# Designing a minibinder against the bacterial toxin RelE

The target is RelE, the toxin of a bacterial toxin–antitoxin pair, or addiction module. The binding site spreads over several strands, the neighbouring loops and the start of a helix, with charged side chains on either side of a hydrophobic patch.

Target sequence: MIVRFSKTYKKQYKKLTPKLQKQTRLRIELWQEDPGNAILRHHELKGKLKGSYSINITGDVRAIYEIIDDEIYLYQMIGTHSQLYE

Starting binder, a helical protein of 73 residues: MSRERARELLKLFIKNIRASRRNGKPTGEAEEDVAAMSREDAEAAAELLEEYDELRTEPGGRYMYRLLKERLA

A model of the two together, with the target as the first chain:
Amino acid sequence: MIVRFSKTYKKQYKKLTPKLQKQTRLRIELWQEDPGNAILRHHELKGKLKGSYSINITGDVRAIYEIIDDEIYLYQMIGTHSQLYE
Amino acid sequence: MSRERARELLKLFIKNIRASRRNGKPTGEAEEDVAAMSREDAEAAAELLEEYDELRTEPGGRYMYRLLKERLA
């Protein structure tokens, strides 16, 4: 598993509070170890984002990624539901 | 650009990054792949490598990006 982050994701991540940044790192680590863990609410997105996946960080904050060539997990965005979908 | 086309271009970058790792340096496959692209695909590929800039820290990705920029100049 190779994990990479987009420029957009990194900009959004930098705007998070230190507490949320730490929680994000812990949730991505959990996702690497146990992607089926219920707290992640891990699922494939629908509509325009079909083929991308969501994991929950805390509250309404989510991170969105896409899988390329069955090997690269490319995190695209992080933010609240409204920030990601509006 | 369609999500399917973006995925195909990203797969091409990953292939060349792997080839570069195995070879210890970028290979002529990168030159062949960039030359085979339409101008539209070359423009899209450059935009993708600008958004997914971490792929350019790899020698194979950096070389492909240079080739794309040269072609589009």
């Amino acid at each position: 598993m190779i994990v990479r982050f987009s420029k957009t994701y990194k900009k959004q991540y930098k705007k998070l509070t230190p507490k949320l940044q730490k929680q994000t790192r812990l949730r991505i680590e959990l996702w690497q170890e146990d992607p089926g863990n219920a707290i992640l609410r891990h699922h494939e997105l629908k509509g325009k984002l079909k083929g991308s996946y969501s994991i929950n960080i805390t509250g309404d904050v989510r991170a969105i990624y896409e899988i390329i060539d069955d090997e690269i997990y490319l995190y695209q965005m992080i933010g609240t539901h409204s920030q990601l979908y509006e | 650009m369609s999500r399917e086309r973006a995925r195909e271009l990203l797969k091409l970058f990953i292939k060349n990054i792997r080839a570069s790792r195995r070879n210890g340096k970028p290979t002529g496959e990168a030159e062949e792949d960039v030359a085979a692209m339409s101008r539209e695909d070359a423009e899209a590929a450059a935009e993708l490598l600008e958004e997914y800039d971490e792929l350019r820290t790899e020698p194979g990705g950096r070389y492909m990006y240079r080739l794309l920029k040269e072609r589009l100049a």

In the starting model, the binder's first helix reaches the target's acidic E66, D69 and E71 and packs against I68 and I72. Binder residues 51 to 58 lie along the target's R4 to K10 stretch, with Y52 also reaching L74 and Q76.

All structures and effects here are computed predictions, and none has been confirmed by experiment. Each mutant is built on the current lead and compared with it, and the positions changed are always the binder's.

## 1. Position 55

The first change is L to F at position 55, in the fourth helix, where leucine makes no steady contact with the target. Predicted affinity rises, and this mutant becomes the current lead.

F55 packs against the target's I72, and the binder's I14 gains contact with target I68. The larger ring probably reaches hydrophobic surface that leucine leaves uncovered.

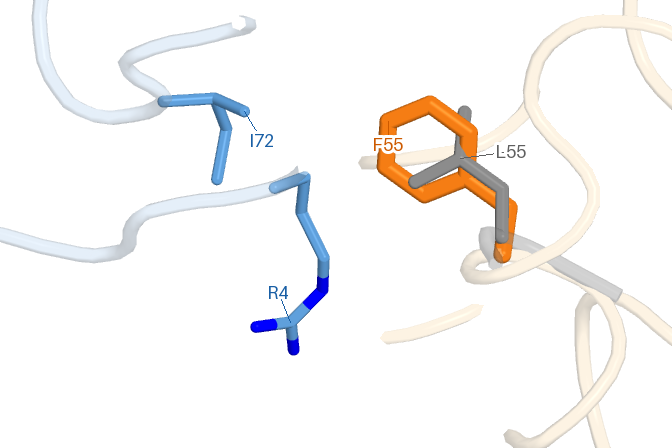
L to F at binder position 55 near target R4 and I72, with the old side chain gray, the new one orange and target residues blue. Dashes in these pictures mark polar contacts in a single prediction; the text counts only contacts that most of the models share.

## 2. Position 13

Next is F to I at position 13, a first-helix residue with no lasting target contact. Predicted affinity is about level, so the lead keeps F13.

Isoleucine stays off the target too, and the binder's R7 loses its packing against target E66 at no evident cost. Either hydrophobic residue seems acceptable here.

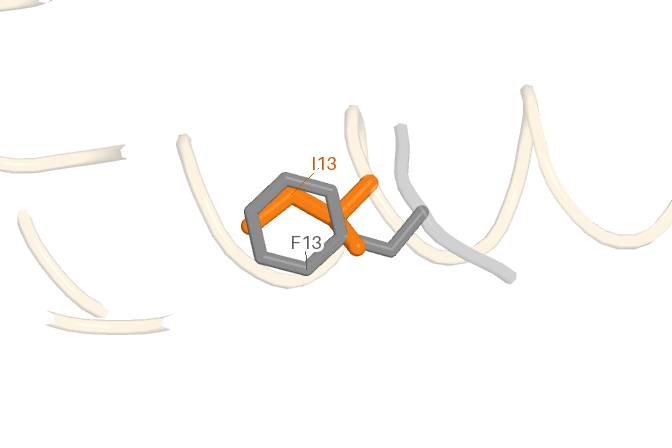
F to I at binder position 13, with no target residue close enough to draw.

## 3. Position 10

This mutant has L to V at position 10, where the first helix rests on the target's I68. It performs much like the lead in silico and is not kept.

V10 touches target I68, I72 and L74, and the binder's K11 gains a salt bridge to D69. Meanwhile, binder I14 loses target I68 and binder R18 loses D69. The gains and losses may simply cancel.

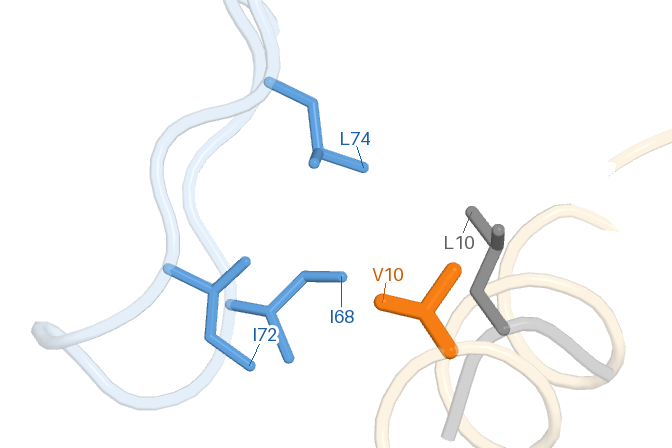
V replacing L at binder position 10, beside target I68, I72 and L74.

## 4. Position 7

Here we have R to E at position 7. This first-helix arginine forms a salt bridge with target E66, packs on E66 and I68, and hydrogen-bonds to the I67 backbone. Predicted affinity falls sharply, and R7 stays.

The mutant has no reliable bound model. Charge is the likely cause, since an attraction to E66 gives way to a pairing of like charges.

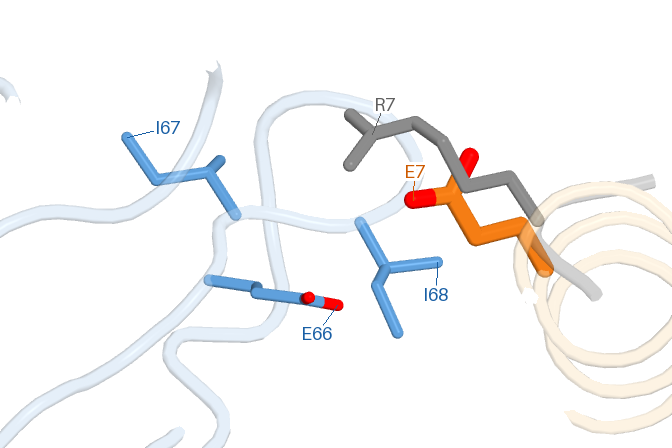
R to E at binder position 7, with target E66, I67 and I68.

## 5. Positions 14, 17 and 53

Three changes come together: I to V at position 14, I to L at position 17 and D to E at position 53. I14 packs on target I68 and I72, I17 has no steady contact, and D53, in the fourth helix, pairs with target K10. The mutant underperforms in silico and is set aside.

Its placement on RelE is uncertain. Each change is conservative, but this mutant alone cannot tell us which is responsible.

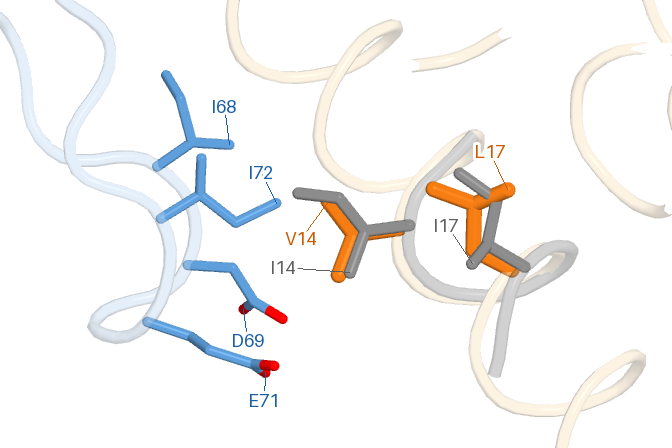
I to V at binder position 14 and I to L at position 17, with target I68, D69, E71 and I72.

## 6. Position 54

Now take E to I at position 54. The fourth-helix glutamate packs on target R4 and F5, hydrogen-bonds to the F5 backbone and forms a salt bridge with K10. There is a large fall in predicted affinity, so the lead is unchanged.

No convincing complex emerges. Isoleucine can pack, but its side chain offers neither a charge nor a hydrogen-bond acceptor, which probably explains the loss.

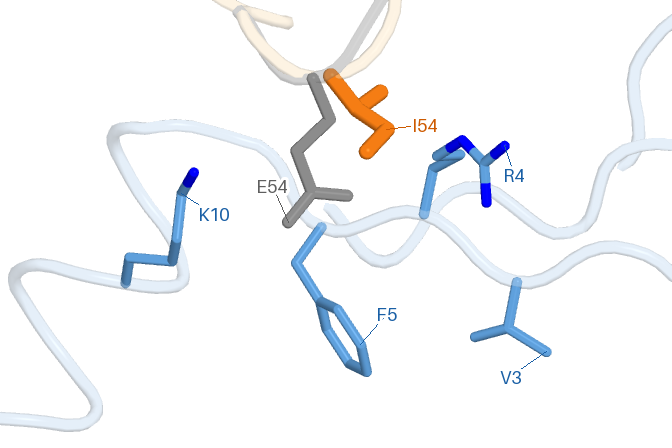
E to I at binder position 54, laid onto the earlier design's pose, with target R4, F5 and K10.

## 7. Positions 10, 15 and 18

This mutant combines L to A at position 10, K to R at position 15 and R to K at position 18, all in the first helix. L10 touches target I68, K15 has no regular partner, and R18 pairs with D69 and E71. It outperforms the current lead in silico and replaces it, carrying all three changes forward.

A10 still touches I68, K18 keeps the salt bridges, and R15 stays off the target. Binder I14 gains contact with target D69, while binder R7 loses I67 and I68. The helix may sit a little differently, but the contacts do not clearly explain the gain, and no single change can take the credit.

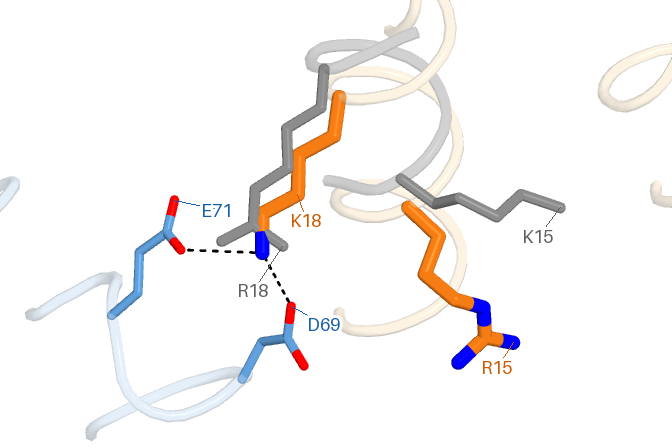
R to K at binder position 18 and K to R at position 15, with target D69 and E71.

## 8. Position 52

The change is Y to L at position 52, in the loop before the fourth helix. Tyrosine packs on target L74 and hydrogen-bonds to Q76. Predicted affinity falls, and the tyrosine is retained.

Leucine still touches L74 but loses the bond to Q76, and binder I14 loses target D69. This spot appears to suit a side chain with both a hydrophobic body and a polar tip.

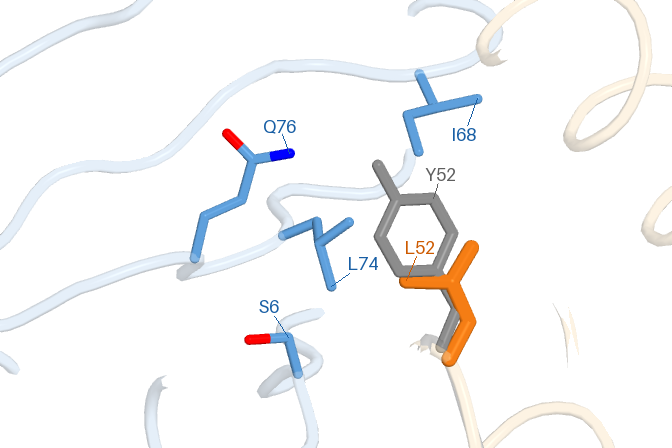
Y to L at binder position 52, among target S6, I68, L74 and Q76.

## 9. Positions 7, 50 and 55

Here the changes are R to N at position 7, E to Q at position 50 and F to Y at position 55. R7 pairs with target E66, E50 in the third helix only grazes K7, and F55 rests on I72. The combination underperforms badly in silico, and none of it is kept.

The binding mode is unresolved. Losing the positive charge at position 7 is a plausible cause, in line with mutant 4, though the other changes could contribute.

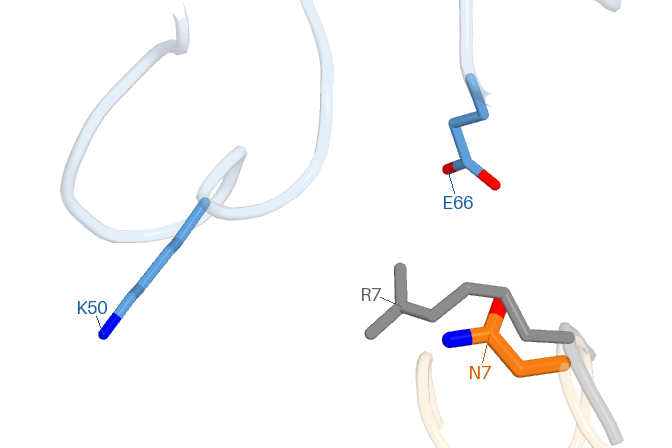
R to N at binder position 7, overlaid on the earlier design's pose, with target K50 and E66.

## 10. Positions 3, 50 and 54

This one brings R to F at position 3, E to Q at position 50 and E to D at position 54. R3, early in the first helix, pairs with target E66, packs on L49, and hydrogen-bonds to S52 and the K48 and K50 backbones. E50 brushes target K7, and E54 engages R4, F5 and K10. Predicted affinity falls steeply, leaving the lead in place.

There is no dependable pose to inspect. Phenylalanine cannot reproduce arginine's polar contacts, which makes it a suspect, but the three effects cannot be separated.

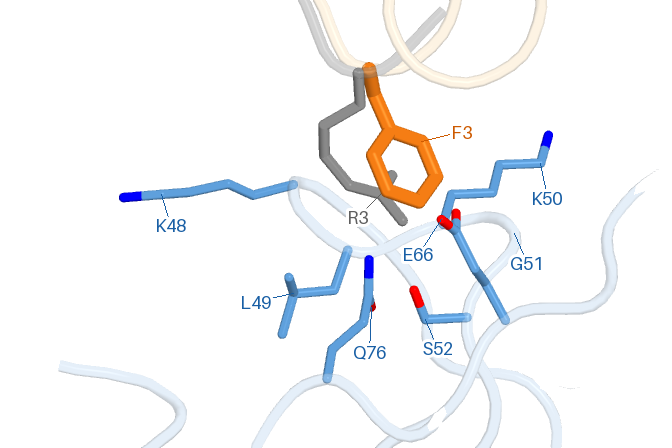
R to F at binder position 3, beside the target's K48 to S52 loop, E66 and Q76.

## 11. Position 53

Next comes D to Y at position 53, where aspartate forms a salt bridge with target K10. The mutant does far worse in silico and is dropped.

Y53 packs on target S6, K7 and K10, but its salt bridge is gone, as is the one from binder E54 to K10. The added packing apparently cannot make up for the lost charge pairing.

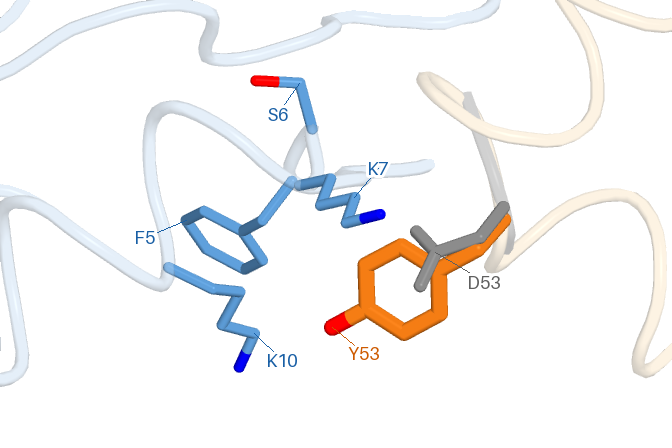
D to Y at binder position 53, with target F5, S6, K7 and K10.

## 12. Positions 3, 10 and 18

The first helix takes R to P at position 3, A to S at position 10 and K to H at position 18. R3 holds the target's K48 to S52 loop and E66, A10 touches I68, and K18 pairs with D69 and E71. Predicted affinity falls a long way, so all three are discarded.

The model cannot place this binder with confidence. Proline removes arginine's polar contacts, serine adds polarity beside a hydrophobic residue, and histidine is mostly uncharged at neutral pH. Any of these could matter.

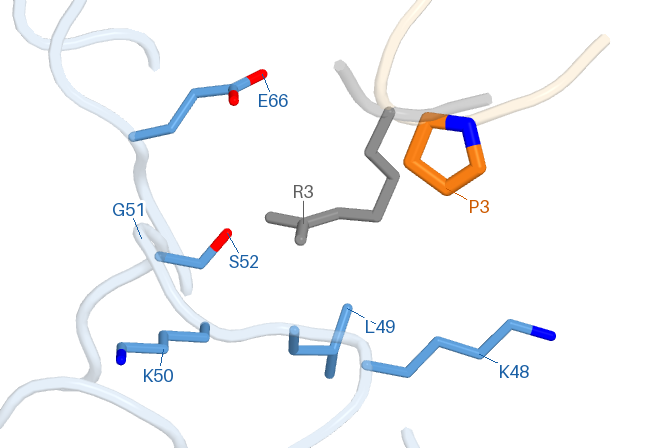
R to P at binder position 3, near the target's K48 to S52 loop and E66.

## 13. Position 14

This mutant has only I to V at position 14, where isoleucine packs on target I68, D69 and I72. Predicted affinity rises, making it the current lead.

Valine keeps the same partners. Binder K18 now packs on target E71, R21 gains a salt bridge to E71, and F55 reaches target R4, although E51 loses S6. The smaller side chain may let the helix settle closer. Mutant 5 also contained V14, so its poor result probably reflects the accompanying changes or the earlier background.

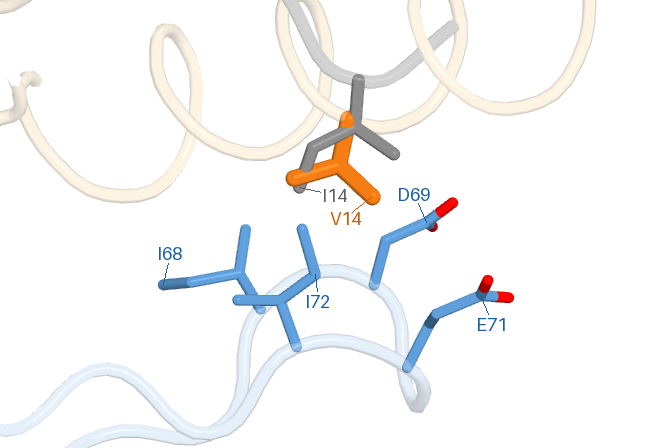
I to V at binder position 14, with target I68, D69, E71 and I72.

## 14. Position 53

Now D to E at position 53 appears alone, lengthening the acid that pairs with target K10. It underperforms in silico, and D53 stays.

E53 keeps the salt bridge and adds packing on target K7, while binder E51 and E54 gain contacts with S6 and K10, respectively. Nothing there explains the decline, though a longer, more flexible side chain may cost more to hold in place.

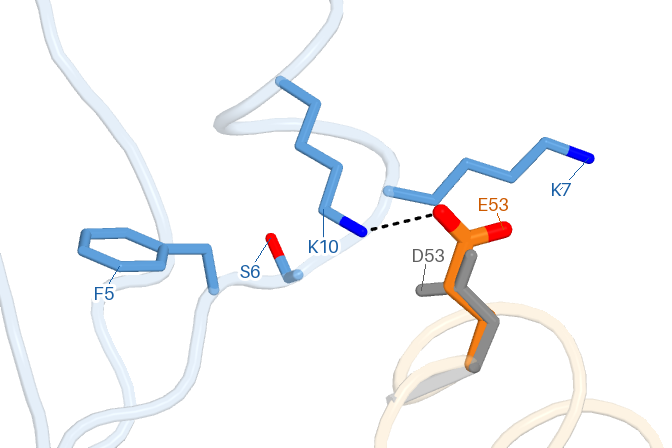
D to E at binder position 53, beside target F5, S6, K7 and K10.

## 15. Positions 20, 29 and 53

The changes are S to A at position 20, E to A at position 29 and D to E at position 53. S20 and E29, in the first and second helices, have no steady target contact, while D53 pairs with target K10. Predicted affinity falls heavily, and the lead stands.

Neither alanine engages the target. E53 packs on target K7 but this time lacks the K10 salt bridge. That may be why the loss exceeds that of mutant 14, although the alanines could also act indirectly.

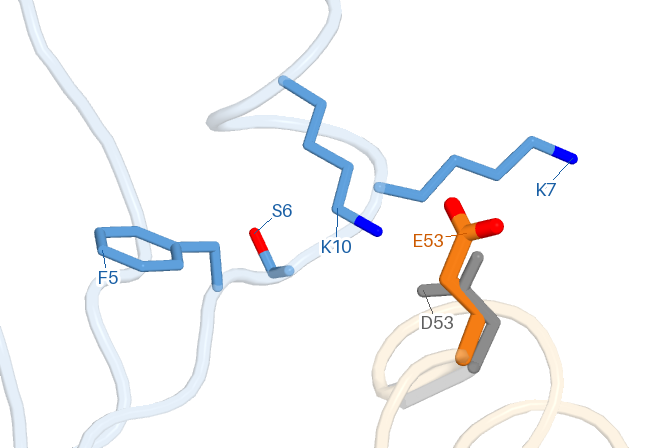
The D to E change at binder position 53, with target F5, S6, K7 and K10.

## 16. Position 54

Here E to D at position 54 shortens the acid that engages target R4, F5 and K10. The mutant underperforms the lead in silico and is not adopted.

D54 preserves the local contacts, but binder K18 and R21 lose their salt bridges to target E71. Perhaps the binder has to shift for the shorter acid to reach. Together with mutant 6, this suggests that both charge and length count.

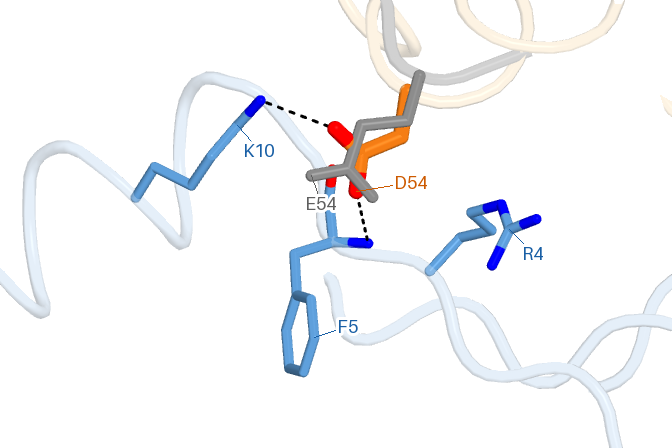
E to D at binder position 54, with target R4, F5 and K10.

## 17. Position 55

Next is F to A at position 55, where the ring lies against target R4 and I72. Predicted affinity falls markedly, so F55 remains.

No trustworthy bound arrangement is found. Alanine presumably leaves a gap, which agrees with the modelled advantage of phenylalanine over leucine.

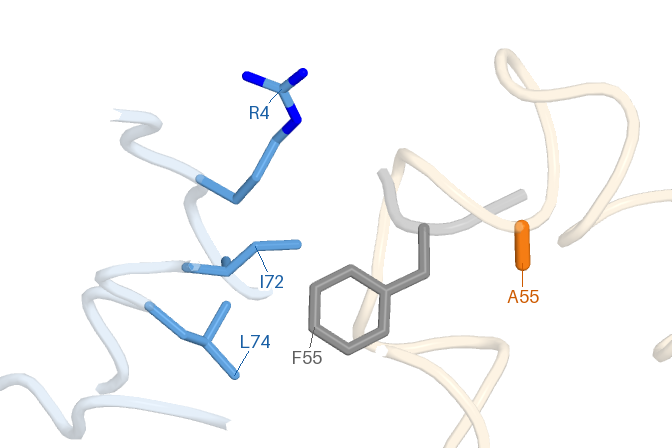
F to A at binder position 55, laid onto the earlier design's pose, with target R4, I72 and L74.

## 18. Position 3

This mutant carries R to Y at position 3. The arginine pairs with target E66, packs on L49, and hydrogen-bonds to S52 and the K48 backbone. It underperforms by a wide margin in silico and is left behind.

The pose becomes uncertain. As with phenylalanine and proline, the likely problem is losing a charged group that can donate several hydrogen bonds, and here no other change complicates the reading.

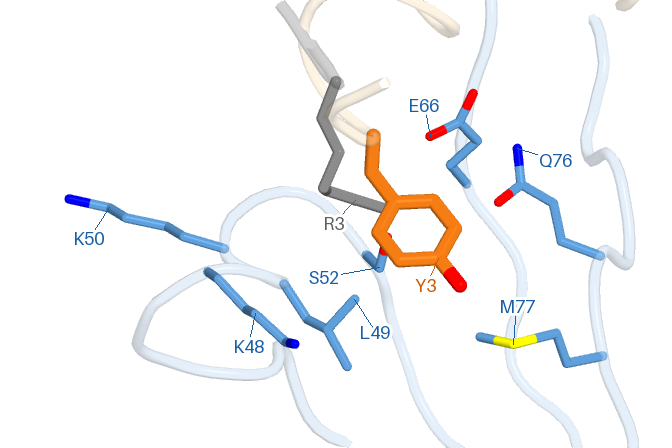
R to Y at binder position 3, with target K48, L49, K50, S52 and E66.

## 19. Position 51

The change here is E to R at position 51, in the third helix. E51 hydrogen-bonds to the side chain and backbone of target T8, and its own backbone bonds to that of K7. Predicted affinity falls drastically, and E51 is kept.

The complex is no longer modelled with confidence. Target K7 and T8 sit at the start of a helix, where exposed backbone NH groups tend to welcome an acid. Arginine probably cannot fill that role, and it brings positive charge to an already basic patch.

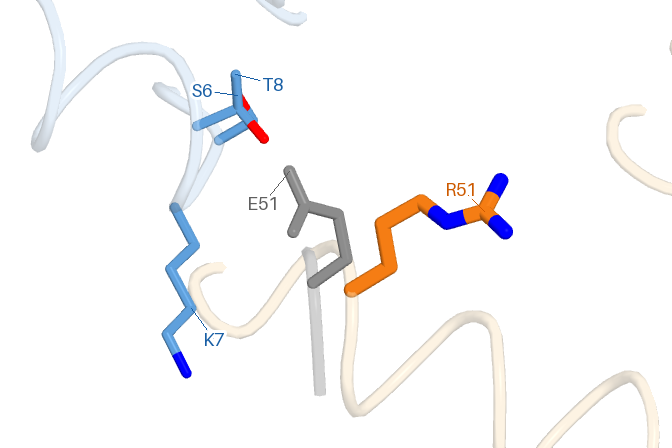
E to R at binder position 51, beside target S6, K7 and T8.

## The resulting design

The best design is mutant 13, with a confidently modelled interface and much higher predicted affinity than the start. It carries L to A at position 10, I to V at position 14, K to R at position 15, R to K at position 18 and L to F at position 55.

Final sequence: MSRERARELAKLFVRNIKASRRNGKPTGEAEEDVAAMSREDAEAAAELLEEYDEFRTEPGGRYMYRLLKERLA

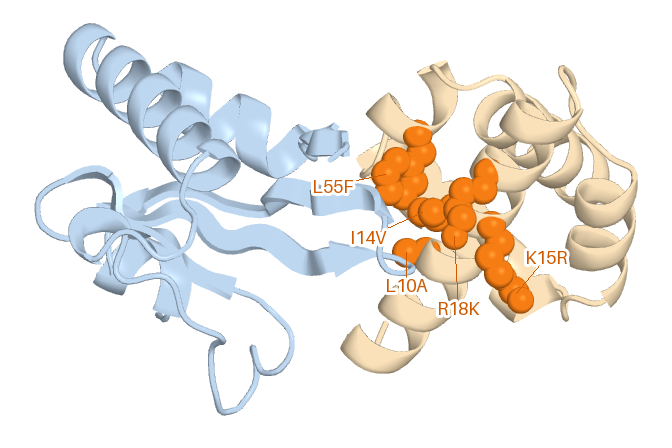
The whole final complex, with the target pale blue, the binder pale orange and the side chains that differ from the start as orange spheres.

## What RelE wants from a binder

The predictions favor a basic first helix facing the target's acids. Binder R3 and R7 pair with target E66 and hydrogen-bond to the K48 to S52 loop. Further along, binder K18 pairs with target D69 and E71, and R21 with E71, though neither position is tested alone.

Opposite the target's R4 to K10 stretch, they favor acids, and length matters. Binder E51 suits target T8, aspartate at 53 suits K10, and glutamate at 54 suits K10 and the F5 backbone.

Over the hydrophobic patch, the preferred size depends on position. Small side chains, A10 and V14, fit where the binder's first helix crosses target I68, with the benefit isolated only for V14. Binder F55 supplies bulk against target I72 and R4, while Y52 covers L74 and hydrogen-bonds to Q76.

The models argue against removing or reversing the charges at binder positions 3, 7, 51, 53 and 54, swapping aspartate and glutamate at 53 or 54, shrinking F55, or replacing Y52 with a purely hydrophobic side chain. Extra contacts alone are a poor guide, since several mutants gain them with no rise in predicted affinity.